Researcher: The target is a bacterial RidA family protein, with this sequence: MGAQTQAVMRNIEVALKAVSAGWGDVVRRTIYTLHPTEFEVITAAIESVWGSQEHPAQTIIGVTGLAVSGLLIEIDVTAAVTRLVM

The starting nanobody, numbered sequentially along its chain, is: QVQLVESGGGLVQTGGSLRLSCAASGRLSKNFAIGWFRQAPGKEREFVSSILWDWNMMFYANSVKGRFTISRDNAKNTVYLQMNSLKAEDTAVYYCAAVDVSSSGILEPEDYDYWGQGTQVTVSS

Modelled complex:
Amino acid sequence: MGAQTQAVMRNIEVALKAVSAGWGDVVRRTIYTLHPTEFEVITAAIESVWGSQEHPAQTIIGVTGLAVSGLLIEIDVTAAVTRLVM
Amino acid sequence: QVQLVESGGGLVQTGGSLRLSCAASGRLSKNFAIGWFRQAPGKEREFVSSILWDWNMMFYANSVKGRFTISRDNAKNTVYLQMNSLKAEDTAVYYCAAVDVSSSGILEPEDYDYWGQGTQVTVSS
């Protein structure tokens, strides 16, 4: 659980950087997992990548399966951004 | 070549809803974004929302957050913009745009390589 959660969070970080966004622009995480009761492991893994920044709104949803065998977790993010006037 | 075709614009009253569609055809790489910009009369084209396709990451302008929802249909290569709680300020021509993401941003019109023709959205009070 922990290792997969960290890997998902690092992929999200790469995507945010690719579009000049950061963790502070994320307003929601939606977590789909086979084991929602492993909340403490999931939270610790997210914090290890997210750091000390303010956390967004979060929903954890228990599912009976994910598309790939061996996957325990999937995390989607929603970001809100303001265009800076130059 | 990528072609984008918008649909779903129209006239709606304040508080109403519309759903815009953007059908993409042609070649896009694995790492692409499809999004929406809008232009009101006398204003610059402004960012509304975008989705990073393979990451399933959604981005919204703060002005539309909580009212608009972007989504995708992989089978149809189509992006939807569900617009709820519409306001007079949402009146604009809405443009679909696409780009192969490689280290550029997605928030500026200059970040996008492919554009649709636009669809008019008019919100009357």

Modeller: All structures and effects here are expectations from structure prediction, not measurements, and real binding may differ.

Researcher: What does W55L do in the binder's CDR2?

Modeller: Predicted affinity is about the same. The tryptophan lies against A15 in the target's helix, while leucine meets nearby N11, and binder N56 gains contact with target D76. The large ring seems dispensable, but the starting design remains the incumbent.

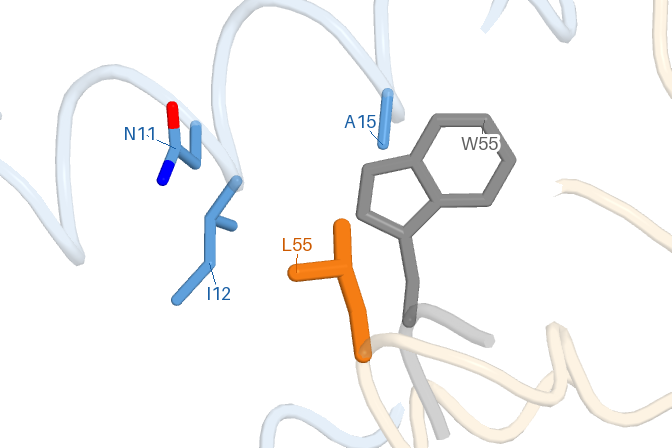
W55L beside target N11, I12 and A15, with the old side chain gray, the new one orange and target residues blue. In every panel, a dashed line is a polar contact in that particular model; only those that persist from model to model count as bonds in the text.

Researcher: And G105L, in CDR3?

Modeller: Predicted affinity decreases, so glycine stays. It only grazes target V19 and S20, and with leucine the binder cannot be placed reliably. The loop may need glycine's flexibility or small size.

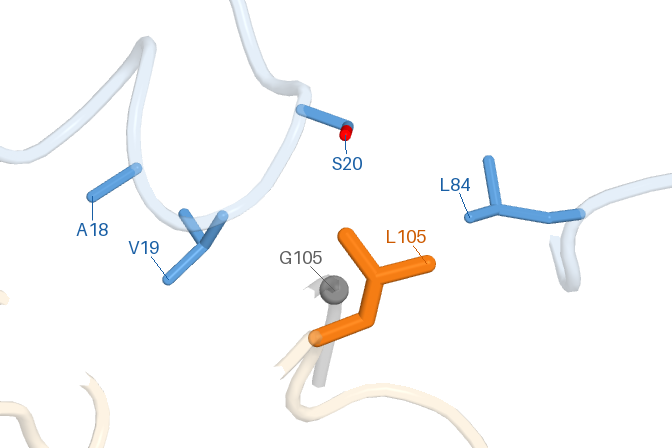
G105L near target A18, V19, S20 and L84.

Researcher: What about M58L in CDR2?

Modeller: It leaves predicted affinity essentially unchanged. Both residues make backbone hydrogen bonds with V77 and A79 on a target strand, which may be why the swap is tolerated. Leucine adds contact with target T78 without evident benefit, and the incumbent stands.

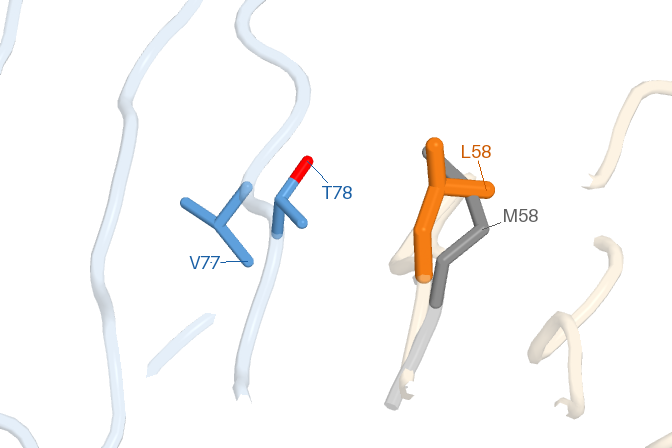
M58L beside target V77 and T78.

Researcher: How does E108Q fare in CDR3?

Modeller: Predicted affinity hardly moves. Glutamate forms a salt bridge with target R83, whereas neutral glutamine only brushes target L84. Binder N56 gains contact with target D76. Glutamate is kept, though its bridge appears to add little in this design.

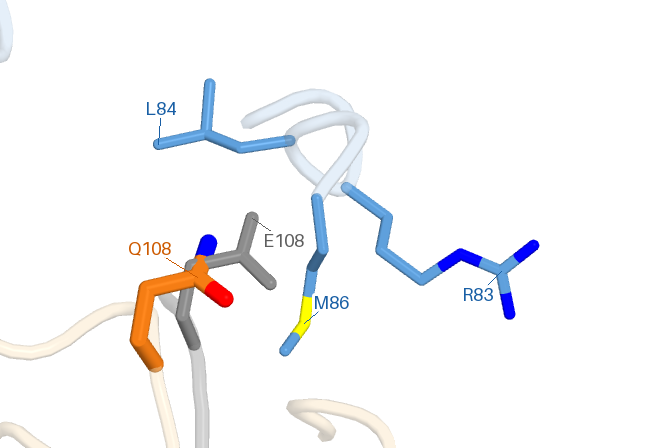
E108Q near target R83, L84 and M86.

Researcher: What happens with I106W, also in CDR3?

Modeller: Predicted affinity increases. Isoleucine reaches only target V19, but tryptophan covers A15, A18 and V19, where the small alanines plausibly leave room for a broad ring. Binder F47 gains target R83, and N56 gains E74 and D76, while binder L52 and F59 lose V19 and M57 loses V77. This becomes the incumbent.

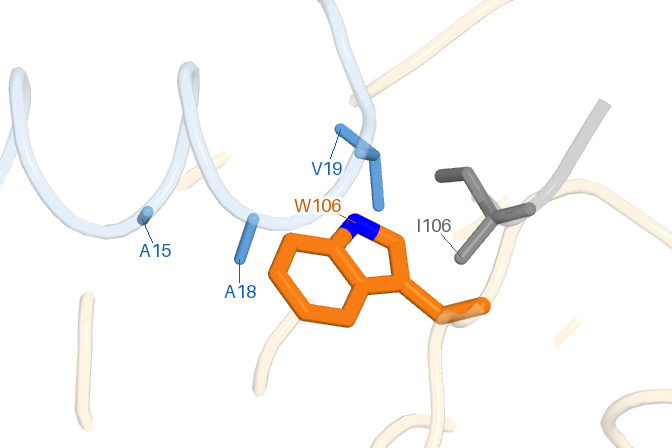
I106W against target A15, A18 and V19.

Researcher: With that in place, what does M57F do in CDR2?

Modeller: It lowers predicted affinity and is dropped. Methionine nestles against target I12, A15 and L16; phenylalanine trades L16 for polar N11. Binder W55 also loses target A15, and F59 loses L16. A rigid ring probably fits this hydrophobic patch less well than a flexible chain.

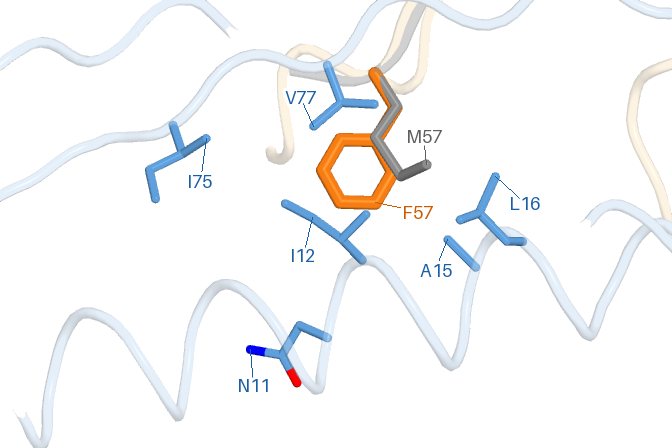
M57F among target N11, I12, A15, L16, I75 and V77.

Researcher: And M58D, next door?

Modeller: Predicted affinity falls sharply, so methionine stays. Its backbone pairs with target V77 and A79, but the aspartate variant has no dependable placement. Since leucine is tolerated, aspartate's charge or its poor fit to strand geometry may be responsible.

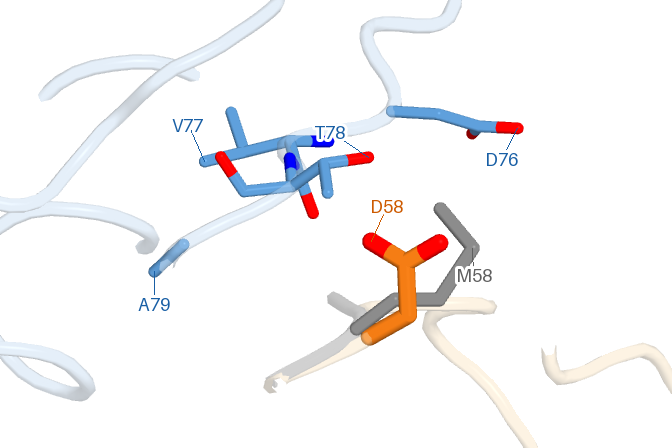
M58D laid onto the incumbent's pose, beside target D76, V77, T78 and A79.

Researcher: What does W106M give?

Modeller: A large decrease in predicted affinity. Tryptophan spans target A15, A18 and V19, while methionine leaves the binding mode uncertain. A hydrophobic chain alone apparently cannot replace the flat ring, which is retained.

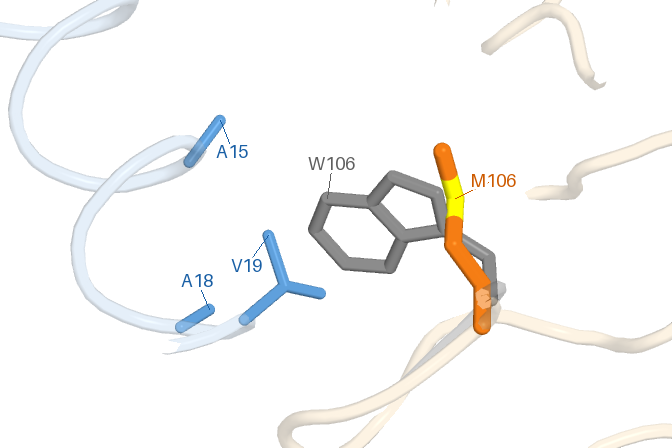
W106M laid onto the incumbent's pose, by target A15, A18 and V19.

Researcher: How about N56M in CDR2?

Modeller: There is no real change in predicted affinity. Asparagine hydrogen-bonds to target E74, touches D76 and pairs with V77 through the backbone; methionine keeps only D76. Binder M57 and E108 gain contact with target V77 and R83, respectively, perhaps compensating. The incumbent holds.

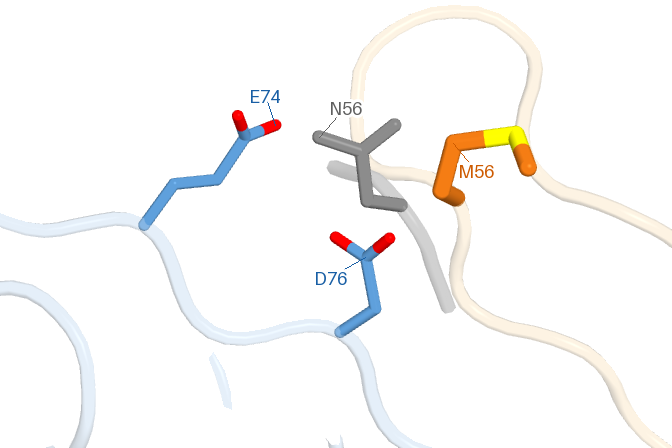
N56M beside target E74 and D76.

Researcher: And N56K?

Modeller: Predicted affinity again stays level, and asparagine remains. Lysine preserves the backbone bond to target V77 but forms no salt bridge with acidic E74 or D76, and binder W55 loses target A15. The side chain here seems to matter little.

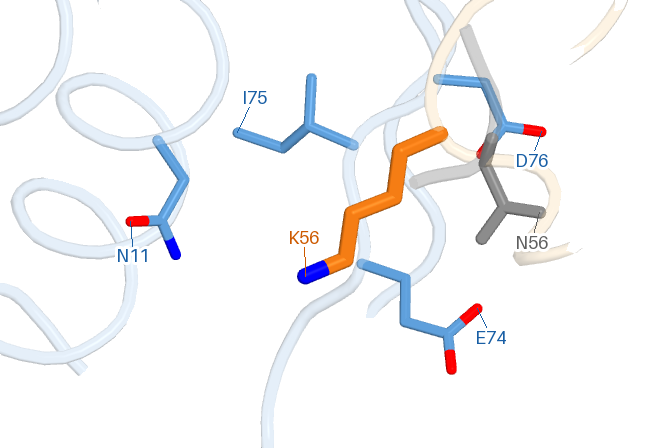
N56K near target N11, E74, I75 and D76.

Researcher: What is the effect of L107Y in CDR3?

Modeller: Predicted affinity decreases steeply, and the mutation is discarded. Leucine sits between V19 on the target's helix, V81 on its strand and R83 in the following loop. Tyrosine yields no trustworthy arrangement, possibly because it is too bulky.

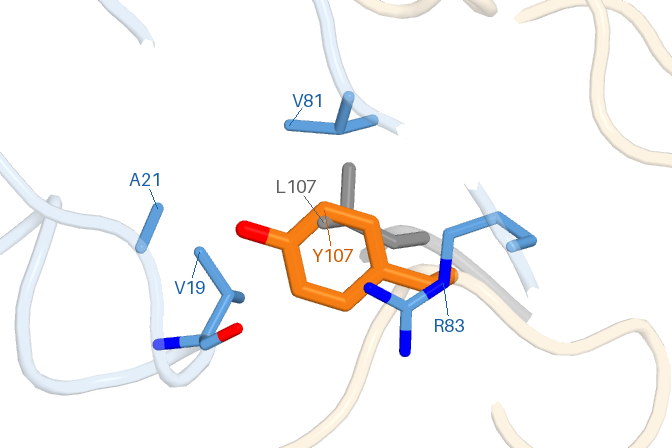
L107Y laid onto the incumbent's pose, among target V19, A21, V81 and R83.

Researcher: What about L107M?

Modeller: This also brings a large drop in predicted affinity. Methionine is hydrophobic and close to leucine in size, yet the binder cannot be positioned with confidence. Leucine stays, and its branched shape may be what suits target V19, V81 and R83.

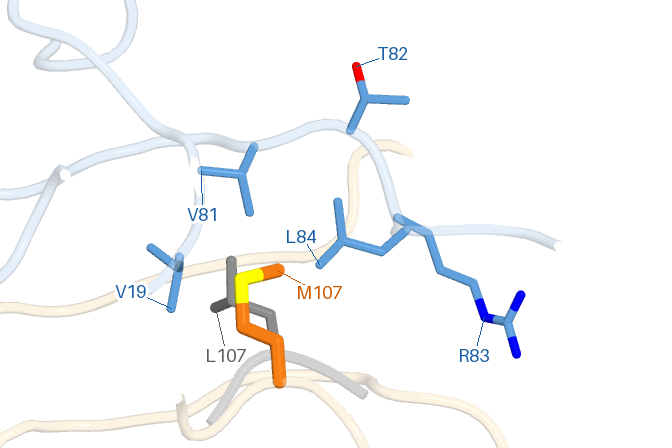
L107M near target V19, V81, T82, R83 and L84.

Researcher: How does E108D compare?

Modeller: Predicted affinity rises, making this the incumbent. Both acids form a salt bridge with target R83, while binder W55 loses target A15 and N56 loses its backbone bond to V77. The contacts do not explain the gain, though a shorter side chain may cost less to hold still.

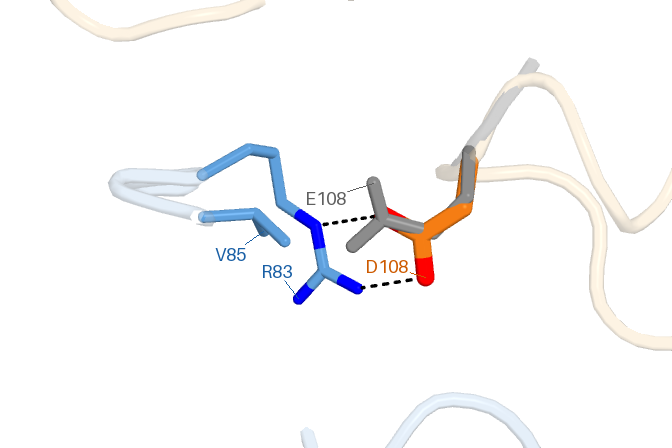
E108D beside target R83 and V85.

Researcher: On that design, what does L107N do?

Modeller: Predicted affinity decreases greatly, so leucine is kept. In place of its contacts with target V19, V81 and R83, there is no reliable complex. Asparagine is similarly branched but polar, suggesting that the site needs hydrophobicity as well as shape.

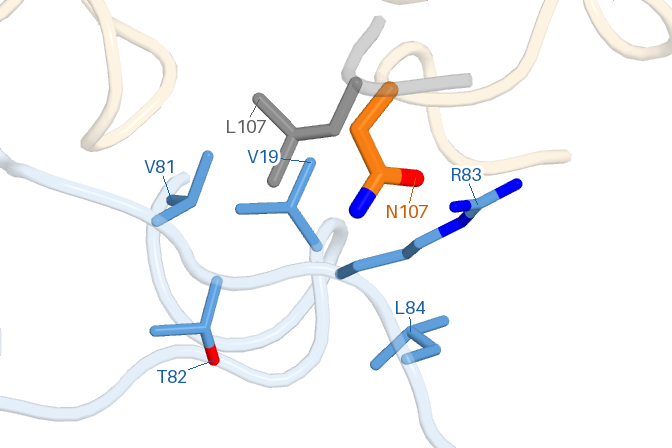
L107N near target V19, V81, T82, R83 and L84.

Researcher: And M57R?

Modeller: The loss in predicted affinity is large. Methionine lies among target I12, A15, L16 and V77, and with arginine the binder's position is unresolved. Burying a charge among those nonpolar residues would probably be costly. The incumbent is unchanged.

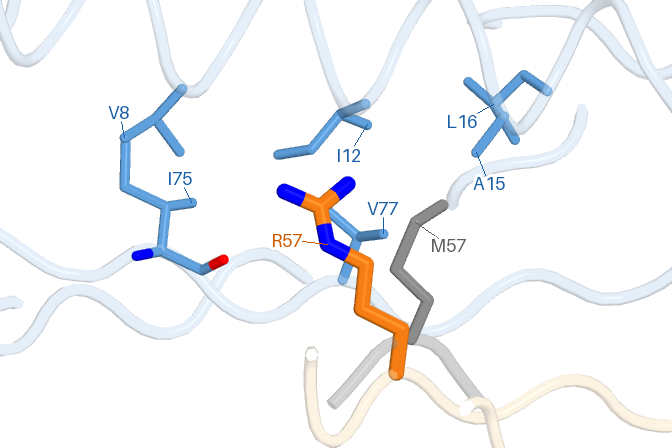
M57R laid onto the incumbent's pose, among target V8, I12, A15, L16, I75 and V77.

Researcher: What does W55L do now, alongside I106W + E108D?

Modeller: This time predicted affinity increases, and leucine joins the incumbent. Both side chains touch target N11, so the contacts offer no clear reason. The same mutation is neutral in the starting design, so its value appears to depend on the other changes.

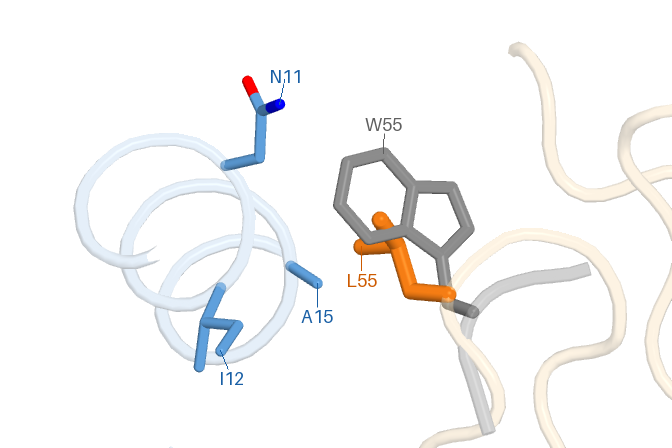
W55L beside target N11, I12 and A15.

Researcher: What comes of D108A?

Modeller: Predicted affinity goes down, and aspartate stays. Alanine gives up the salt bridge to target R83 and makes no lasting contact, while binder L107 also loses R83. Aspartate may help hold that arginine in place, although the earlier glutamine result cautions against crediting charge alone.

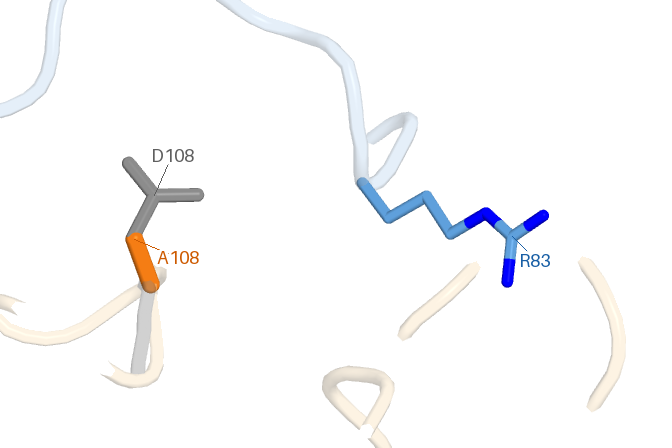
D108A beside target R83.

Researcher: And L55P?

Modeller: It increases predicted affinity and becomes the incumbent. Leucine touches target N11, whereas proline rests against hydrophobic I12. Binder N56 recovers its backbone bond to target V77, and F59 regains V19. Proline may stiffen CDR2 in a shape suited to strand pairing.

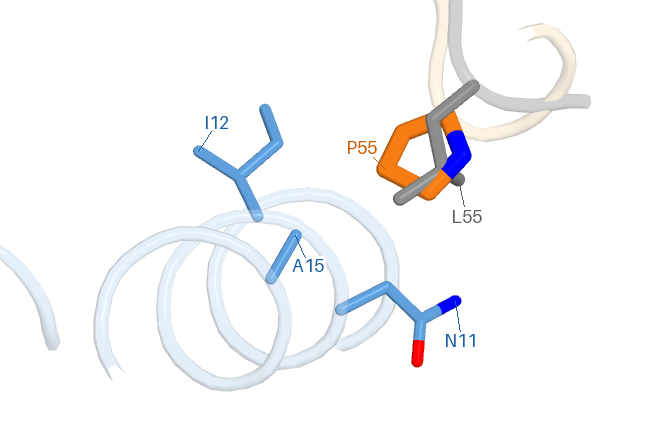
L55P near target N11, I12 and A15.

Researcher: What does W106I do in this background?

Modeller: Predicted affinity decreases markedly, so tryptophan is retained. Isoleucine keeps target V19 but loses A15 and A18, supporting the idea that broad coverage of the helix matters.

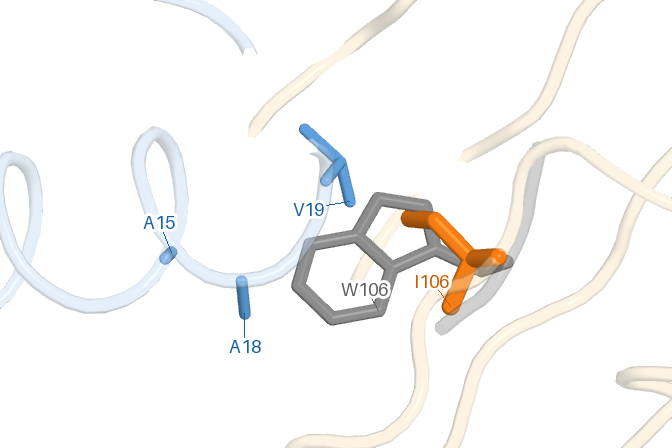
W106I against target A15, A18 and V19.

Researcher: Which design is best overall?

Modeller: The one carrying W55P + I106W + E108D, with a confidently modelled interface and far higher predicted affinity than the start. Its sequence is: QVQLVESGGGLVQTGGSLRLSCAASGRLSKNFAIGWFRQAPGKEREFVSSILWDPNMMFYANSVKGRFTISRDNAKNTVYLQMNSLKAEDTAVYYCAAVDVSSSGWLDPEDYDYWGQGTQVTVSS

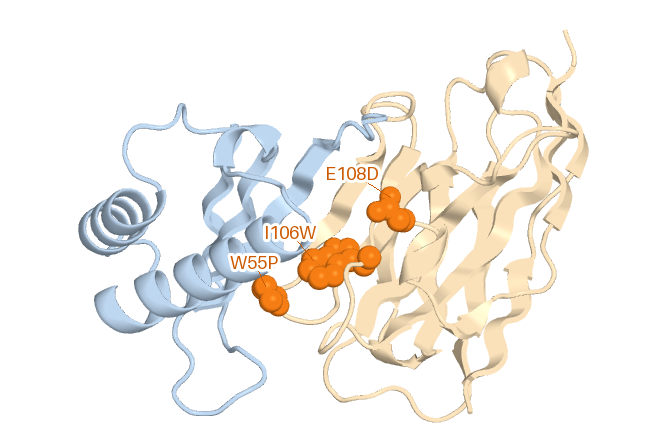
The final complex, with the target pale blue, the binder pale orange and side chains that differ from the start as orange spheres.

Researcher: What does this target want from a binder?

Modeller: The predictions favor backbone pairing along its strand, combined with hydrophobic cover for its helix. Binder N56, M58, Y60 and N62 pair with target V77, A79 and V81. Position 56 tolerates varied side chains, and 58 accepts methionine or leucine.

On the helix, they favor binder tryptophan at 106 over target A15, A18 and V19, flexible methionine at 57 against I12, A15 and L16, and proline at 55 beside I12. Binder F59 adds cover at L16 and V19, though it is never varied. Leucine at binder 107 links target V19, V81 and R83, and aspartate at 108 is the preferred partner for R83.

In the binder, the predictions argue against a ring or positive charge at 57, aspartate at 58, leucine in place of G105, smaller side chains at 106, alanine at 108, and even a conservative replacement of L107.